Shaping a Minibinder for Dihydroneopterin Aldolase

The target is dihydroneopterin aldolase from Epsilonproteobacteria, an enzyme of folate biosynthesis. The site addressed here combines loops bearing hydrophobic side chains with helical stretches rich in charged ones.

Target sequence: MENGELRIENNYKILIENLEFEAIIGILPEEREKTQKVIVNAEIEYENKNEFINYADVCNLIENLMKEKKFLLIEDALESIEYELTAKYPQMKSLMLKIQKPEILRNALVGVEILRKY

Starting binder, 94 residues: MAWVEELKGLARELAESDEPVEALVERIAERAEELHEEVGEAGPSGPLVEAIKELLAYAAERGDDPEARRIVAETLAELLEAQRERVEELAAAQ

Here is the predicted structure of the unmutated complex.
């Protein structure tokens, strides 16, 4: 439909909450030798007129990339996942992506988040 | 990238030099910060500089332990090479 000046308000939002898996991530010697738990949260917005984004495929992409690449920096993991998602889903209008390392501190949950609009 | 090779050279000194670890750590951290400022966006990023400093602190906390110096040198080299590879991968995908 070509007549809507406000068509972008009809978006689907994919929610991925607390995707958990084991990965090697971080720069410390003990982090390079053993996997640790990571928690990933993501929100992906796209227009309802475009090809659907399958949330199970997104989960698999994230988990496989992080397990394969064994990232040194969380920031590198975030940027690499963003790159792969934008390449695979040109219909994606926005991305929130957060990676947390729940085992690194005794009394806090820490991580890094990015927010992007396309 | 010239700054990657420069910092890898300094990282190698951690494993190979007779210089005290405290002096080496200070010199490498200072140089990484200078490169961040001098080269700007094409140089080492802020997160990378902080990671380098964290690894250097790991070595400094263990005194002049040769094993700690070797481990940090190897990890620094891996970290720095990963930055070159990431930049090359992103460029090749265009």

The binder engages the site through its third and fourth helices. Helix 3 lies mainly against target Ile27, Leu28 and Pro29. Helix 4 runs from target Pro29 across Leu72 and Leu73 to Tyr83, pairing with the target's charged Arg32, Lys69, Asp76 and Glu79 on the way. All structures and changes in binding described here are computational predictions, not experimental observations. Each mutant is made from, and compared with, the best design so far, called the reference.

Replacing binder Leu55 with Phe produces looser predicted binding than the reference, which is at first the starting design. Leu55, in helix 3, rests on target Ile27, whereas the mutant cannot be placed on the target with confidence. A rigid aromatic ring may be too bulky for this spot, and Leu55 stays.

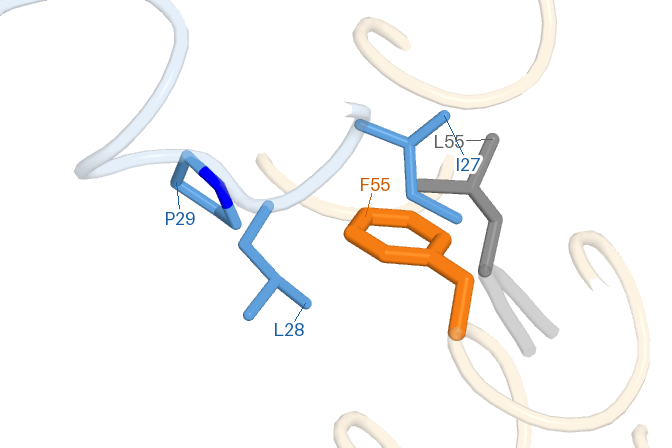
Binder Leu55 to Phe, with the old side chain in gray, the new one in orange, and target Ile27, Leu28 and Pro29 in blue. In every panel, a dashed line is a polar contact in that particular model; the text follows the consensus of the predictions, so the two can differ.

The predicted affinity conferred by Glu78 to Lys with Arg86 to Gly trails that of the reference. In helix 4, Glu78 forms a salt bridge with target Arg32, and Arg86 with target Asp76 and Glu79. One replacement reverses a charge and the other removes a side chain, so either could explain why no reliable complex emerges. Neither is kept.

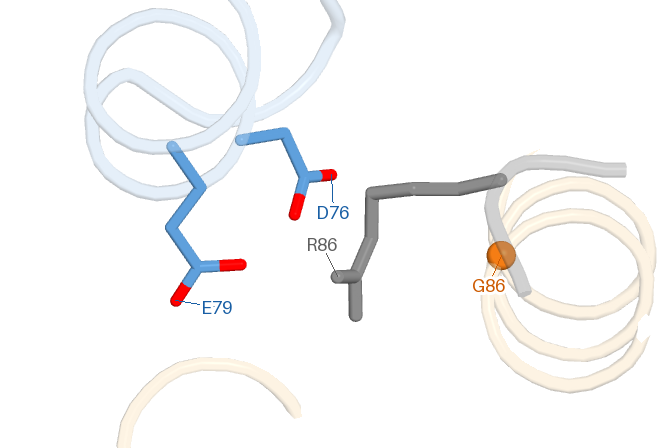
Binder Arg86 to Gly beside target Asp76 and Glu79.

If the binder undergoes Glu78 to Thr and Leu79 to Tyr, its complex is expected to form less readily. Leu79 sits on target Leu72 and Leu73, a hydrophobic patch that a larger, more polar tyrosine may fit poorly, while threonine cannot supply the charge that pairs with target Arg32. The mutant's placement is uncertain, and the reference stands.

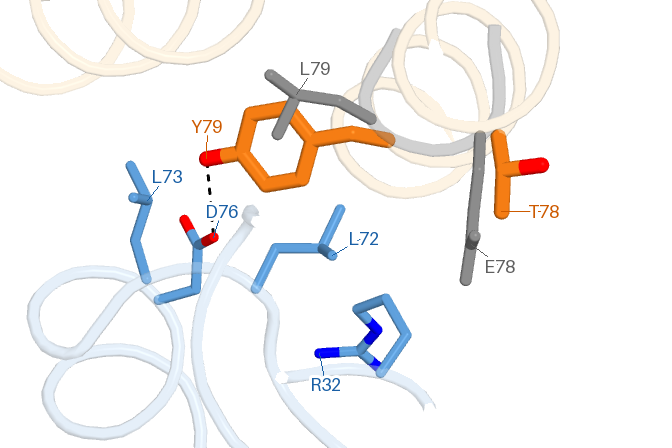
Binder Leu79 to Tyr and Glu78 to Thr near target Arg32, Leu72, Leu73 and Asp76.

Ala51 to Ile together with Leu55 to Val gives looser modelled binding than the reference. Both original helix 3 residues touch target Ile27, and the mutant has no dependable bound arrangement. The new side chains branch close to the backbone, which could disturb the helix or its fit. Both are discarded.

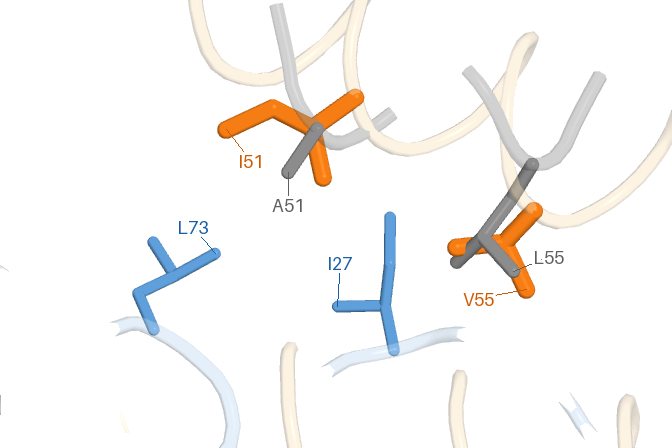
Binder Ala51 to Ile and Leu55 to Val near target Ile27 and Leu73.

The computed affinity conferred by Ile71 to Phe with Glu89 to Arg far exceeds that of the reference. Ile71 touches only target Pro29, but the broader ring also reaches Leu28 and Arg32. Farther along helix 4, position 89 trades a salt bridge with target Lys69 for one with Glu79 and leans on target Tyr83, while binder Glu85 takes over Lys69. Binder Glu54 loses target Leu28, and binder Arg86 loses target Asp76. Either replacement could be responsible for the gain, and both enter the new reference.

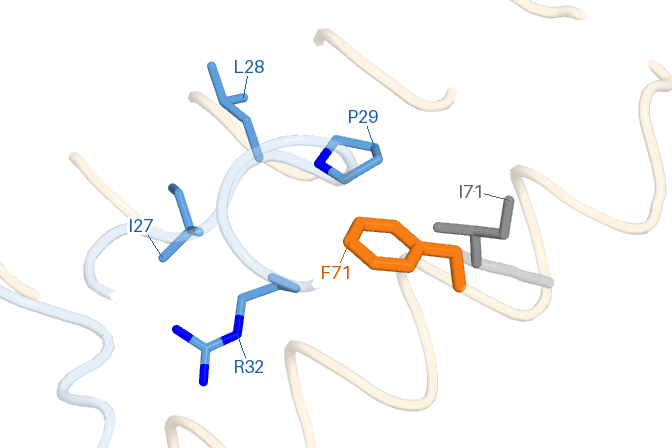
Binder Ile71 to Phe among target Ile27, Leu28, Pro29 and Arg32.

With binder Ala82 changed to Gln, the complex is predicted to form more readily. The alanine, in helix 4, has no steady contact. Glutamine reaches far enough to hydrogen bond with the backbone of target Lys69, Lys70 and Leu72, and also lies against Leu72. Its amide can both donate and accept hydrogen bonds, which probably suits this accessible backbone. Gln82 joins the reference.

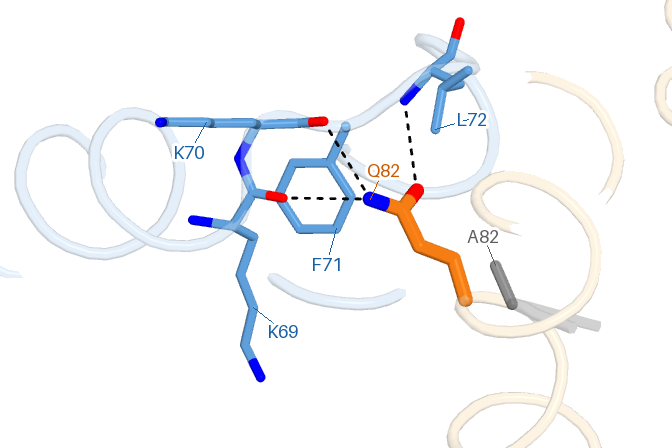
Binder Ala82 to Gln beside target Lys69, Lys70, Phe71 and Leu72.

Leu55 to Trp in the binder produces far looser predicted binding than the reference. Where leucine fits against target Ile27, the largest aromatic side chain leaves no trustworthy complex. Taken with the phenylalanine result, this suggests that space is limited. Leu55 is retained.

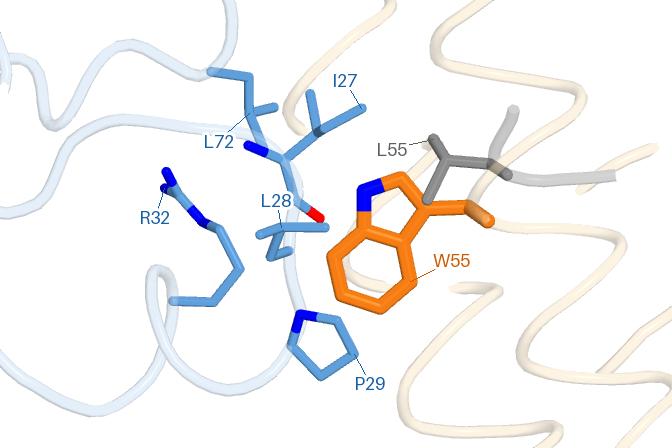
Binder Leu55 to Trp with target Ile27, Leu28, Pro29, Arg32 and Leu72.

The modelled affinity conferred by Leu48 to Ala greatly exceeds that of the reference. Leu48, in helix 3, presses on target Leu73, which alanine only grazes, and binder Ala51 recovers a contact with target Ile27 that had lapsed since the start. The smaller side chain may let the helix settle better, so a residue that makes contact is not necessarily helping. Ala48 is carried forward.

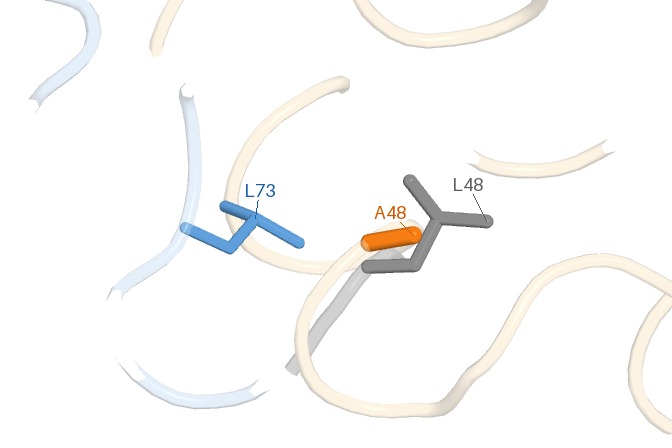
Binder Leu48 to Ala next to target Leu73.

If binder Glu78 becomes Asp, the complex is expected to form about as readily. The shorter acid loses the salt bridge to target Arg32 and most of its contact with target Leu72. The contacts do not explain why this costs so little, though the retained negative charge may help. The reference keeps Glu78.

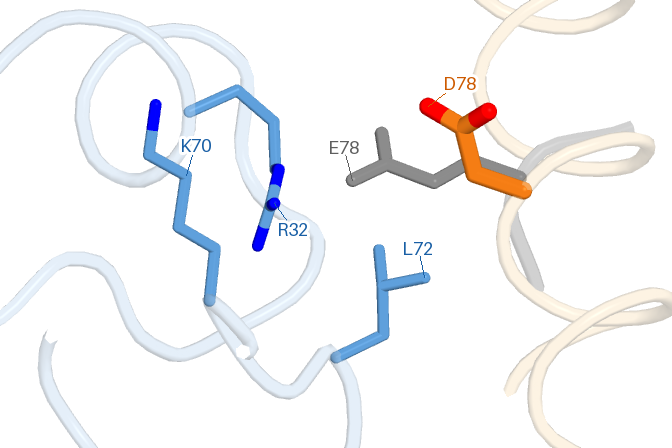
Binder Glu78 to Asp near target Arg32, Lys70 and Leu72.

Glu54 to Asp combined with Glu78 to Phe yields looser computed binding than the reference. In helix 3, Asp54 nearly loses the glutamate's contact with target Ile27. Phe78 lies against target Arg32, Lys70 and Leu72 but forms no salt bridge, and binder Gln82 loses its hydrogen bond to target Lys70. The added packing apparently fails to repay these losses, and the pair is set aside.

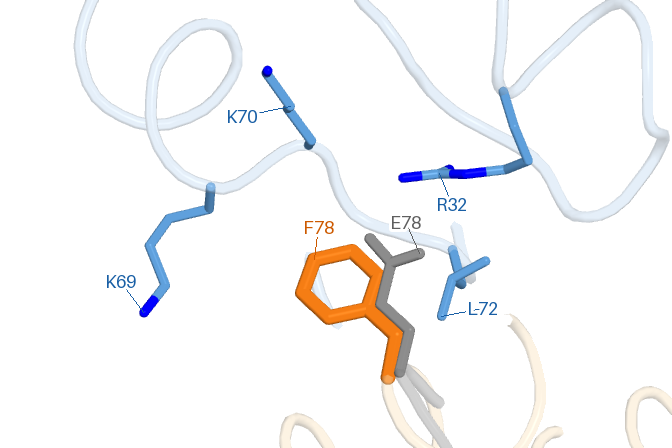
Binder Glu78 to Phe among target Arg32, Lys69, Lys70 and Leu72.

The predicted affinity conferred by Ala51 to Phe with Phe71 to Tyr falls far below that of the reference. Phe51 touches target Leu73 as well as Ile27. Tyr71 keeps the ring's contacts with target Pro29 and Arg32 and adds hydrogen bonds to the backbone of Ile27 and Leu28. These contacts do not account for the loss; crowding at 51 or the cost of burying a hydroxyl at 71 might. Neither replacement is kept.

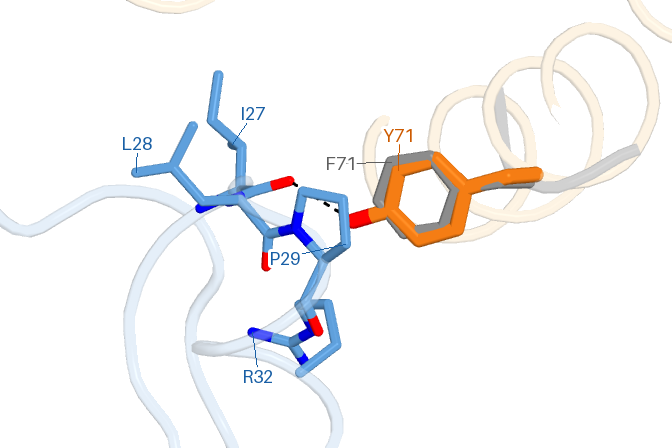
Binder Phe71 to Tyr beside target Ile27, Leu28, Pro29 and Arg32.

When the binder undergoes Ala92 to Val, its complex is predicted to form about as readily. Both side chains touch target Tyr83 from the end of helix 4, so the extra methyl groups seem to add little. Ala92 remains.

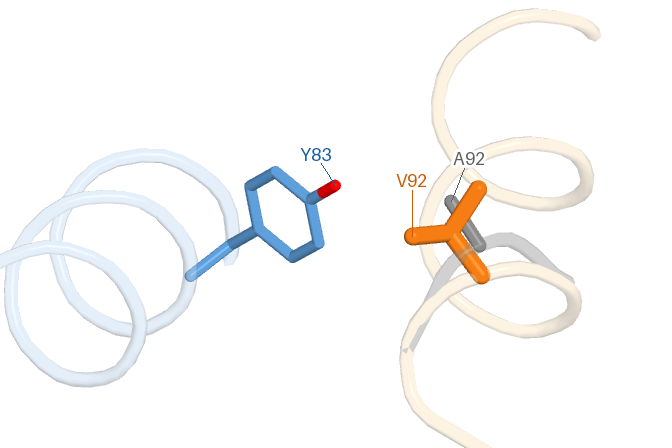
Binder Ala92 to Val next to target Tyr83.

Arg86 to Leu in the binder produces looser modelled binding than the reference. The salt bridge to target Glu79 gives way to nonpolar contact with Asp76 and Glu79, probably a poor match for two acids. Binder Arg89 also leaves target Ser80 and approaches the like charge of target Lys69. Arg86 stays.

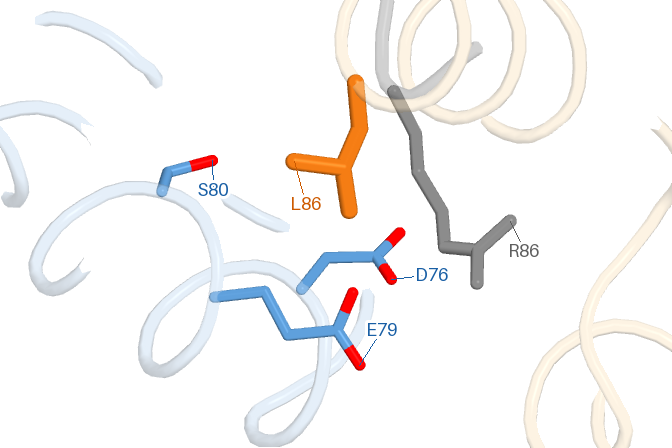
Binder Arg86 to Leu near target Asp76, Glu79 and Ser80.

The expected affinity conferred by Arg86 to Gln with Ala93 to Thr trails that of the reference. Gln86 touches target Asp76 and hydrogen bonds to Ser80, but the bridge to target Glu79 disappears, as does that between binder Glu85 and target Lys69. Thr93 meets target Tyr83 as alanine does. Lost charge pairing is a plausible cause, although the replacements are not separated. Both are dropped.

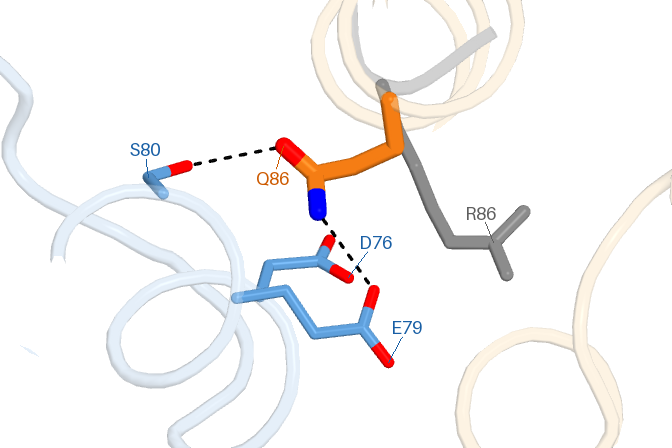
Binder Arg86 to Gln beside target Asp76, Glu79 and Ser80.

If the binder undergoes Glu54 to Asp alone, the modelled complex forms about as readily. Aspartate scarcely reaches target Ile27, so the glutamate's contact there appears dispensable. This points to Phe78 as the likelier liability in the earlier pair. The reference is unchanged.

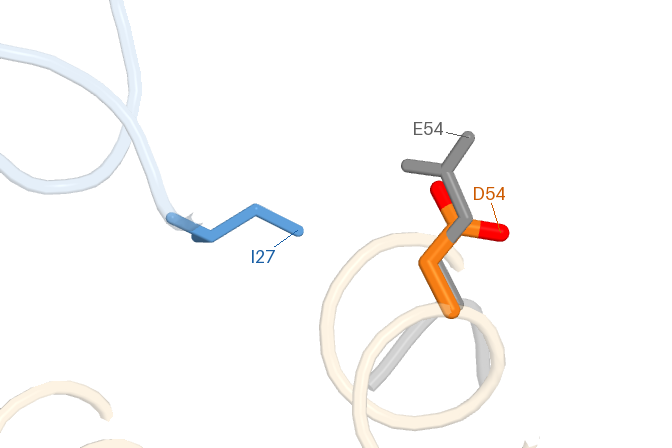
Binder Glu54 to Asp next to target Ile27.

Ser45 to Asp together with Arg89 to Val gives looser predicted binding than the reference. Ser45, in a binder loop, has no lasting contact, whereas aspartate brings a negative charge close to target Asp76 and Glu79. Val89 retains the arginine's contact with target Tyr83 but not with Ser80. Repulsion, reduced packing or both may be at work, and neither replacement is adopted.

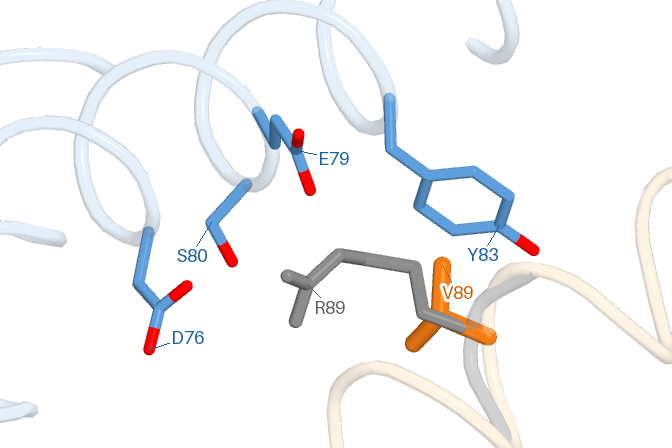
Binder Arg89 to Val with target Asp76, Glu79, Ser80 and Tyr83.

The computed affinity conferred by Arg86 to Met falls short of the reference's. Methionine lies along target Asp76 and Glu79 without the salt bridge. Binder Arg89 exchanges packing against target Ser80 for a hydrogen bond and nears the positive target Lys69. Since even a long, flexible substitute falls behind, charge is probably what matters at position 86, and arginine is retained.

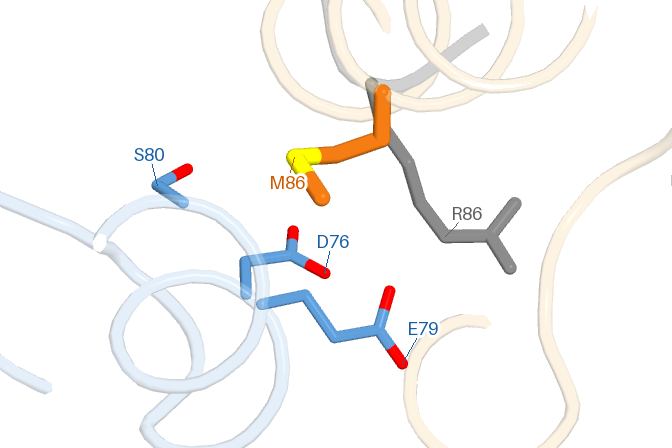
Binder Arg86 to Met near target Asp76, Glu79 and Ser80.

The best design overall carries Leu48 to Ala, Ile71 to Phe, Ala82 to Gln and Glu89 to Arg. Its interface is modelled with confidence, and its predicted binding is far better than that of the start.

Final sequence: MAWVEELKGLARELAESDEPVEALVERIAERAEELHEEVGEAGPSGPAVEAIKELLAYAAERGDDPEARRFVAETLAELLEQQRERVERLAAAQ

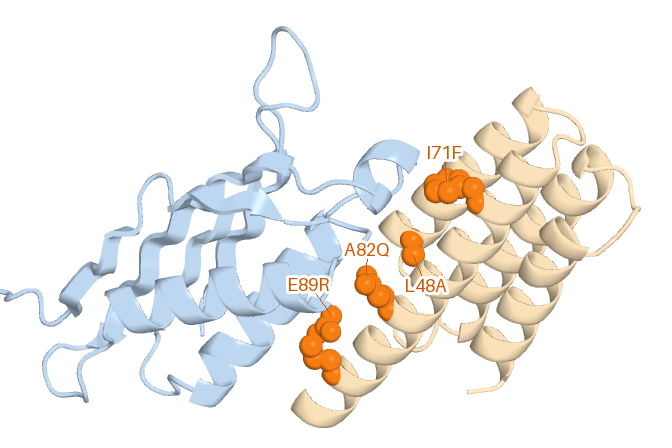
The whole final complex, with the target in pale blue, the binder in pale orange and the side chains that differ from the start as orange spheres.

The predictions favor a binder whose helix 3 meets target Ile27 and Leu73 with side chains of modest size: alanine at 48 and 51, and leucine at 55. On helix 4, they favor a glutamine at 82 to bond with the target backbone at Lys69, Lys70 and Leu72, and a positive arginine at 86 opposite target Glu79. Phenylalanine at 71, over target Pro29 and Arg32, and arginine at 89, against target Ser80 and Tyr83, are supported as a pair. The preferred design also keeps Leu79 on the target's two loop leucines, Glu85 opposite target Lys69, and an acid at 78, where Glu and Asp serve about equally. Positions 54 and 92 tolerate conservative replacements.

The predictions argue against aromatic rings at binder position 55 and probably 78, the bulk of leucine at 48, and uncharged residues at 86. Larger residues at 51, valine at 55 or 89, tyrosine at 71 or 79, and an acid at 45 near the target's acidic patch also call for caution, although each is judged only alongside another replacement.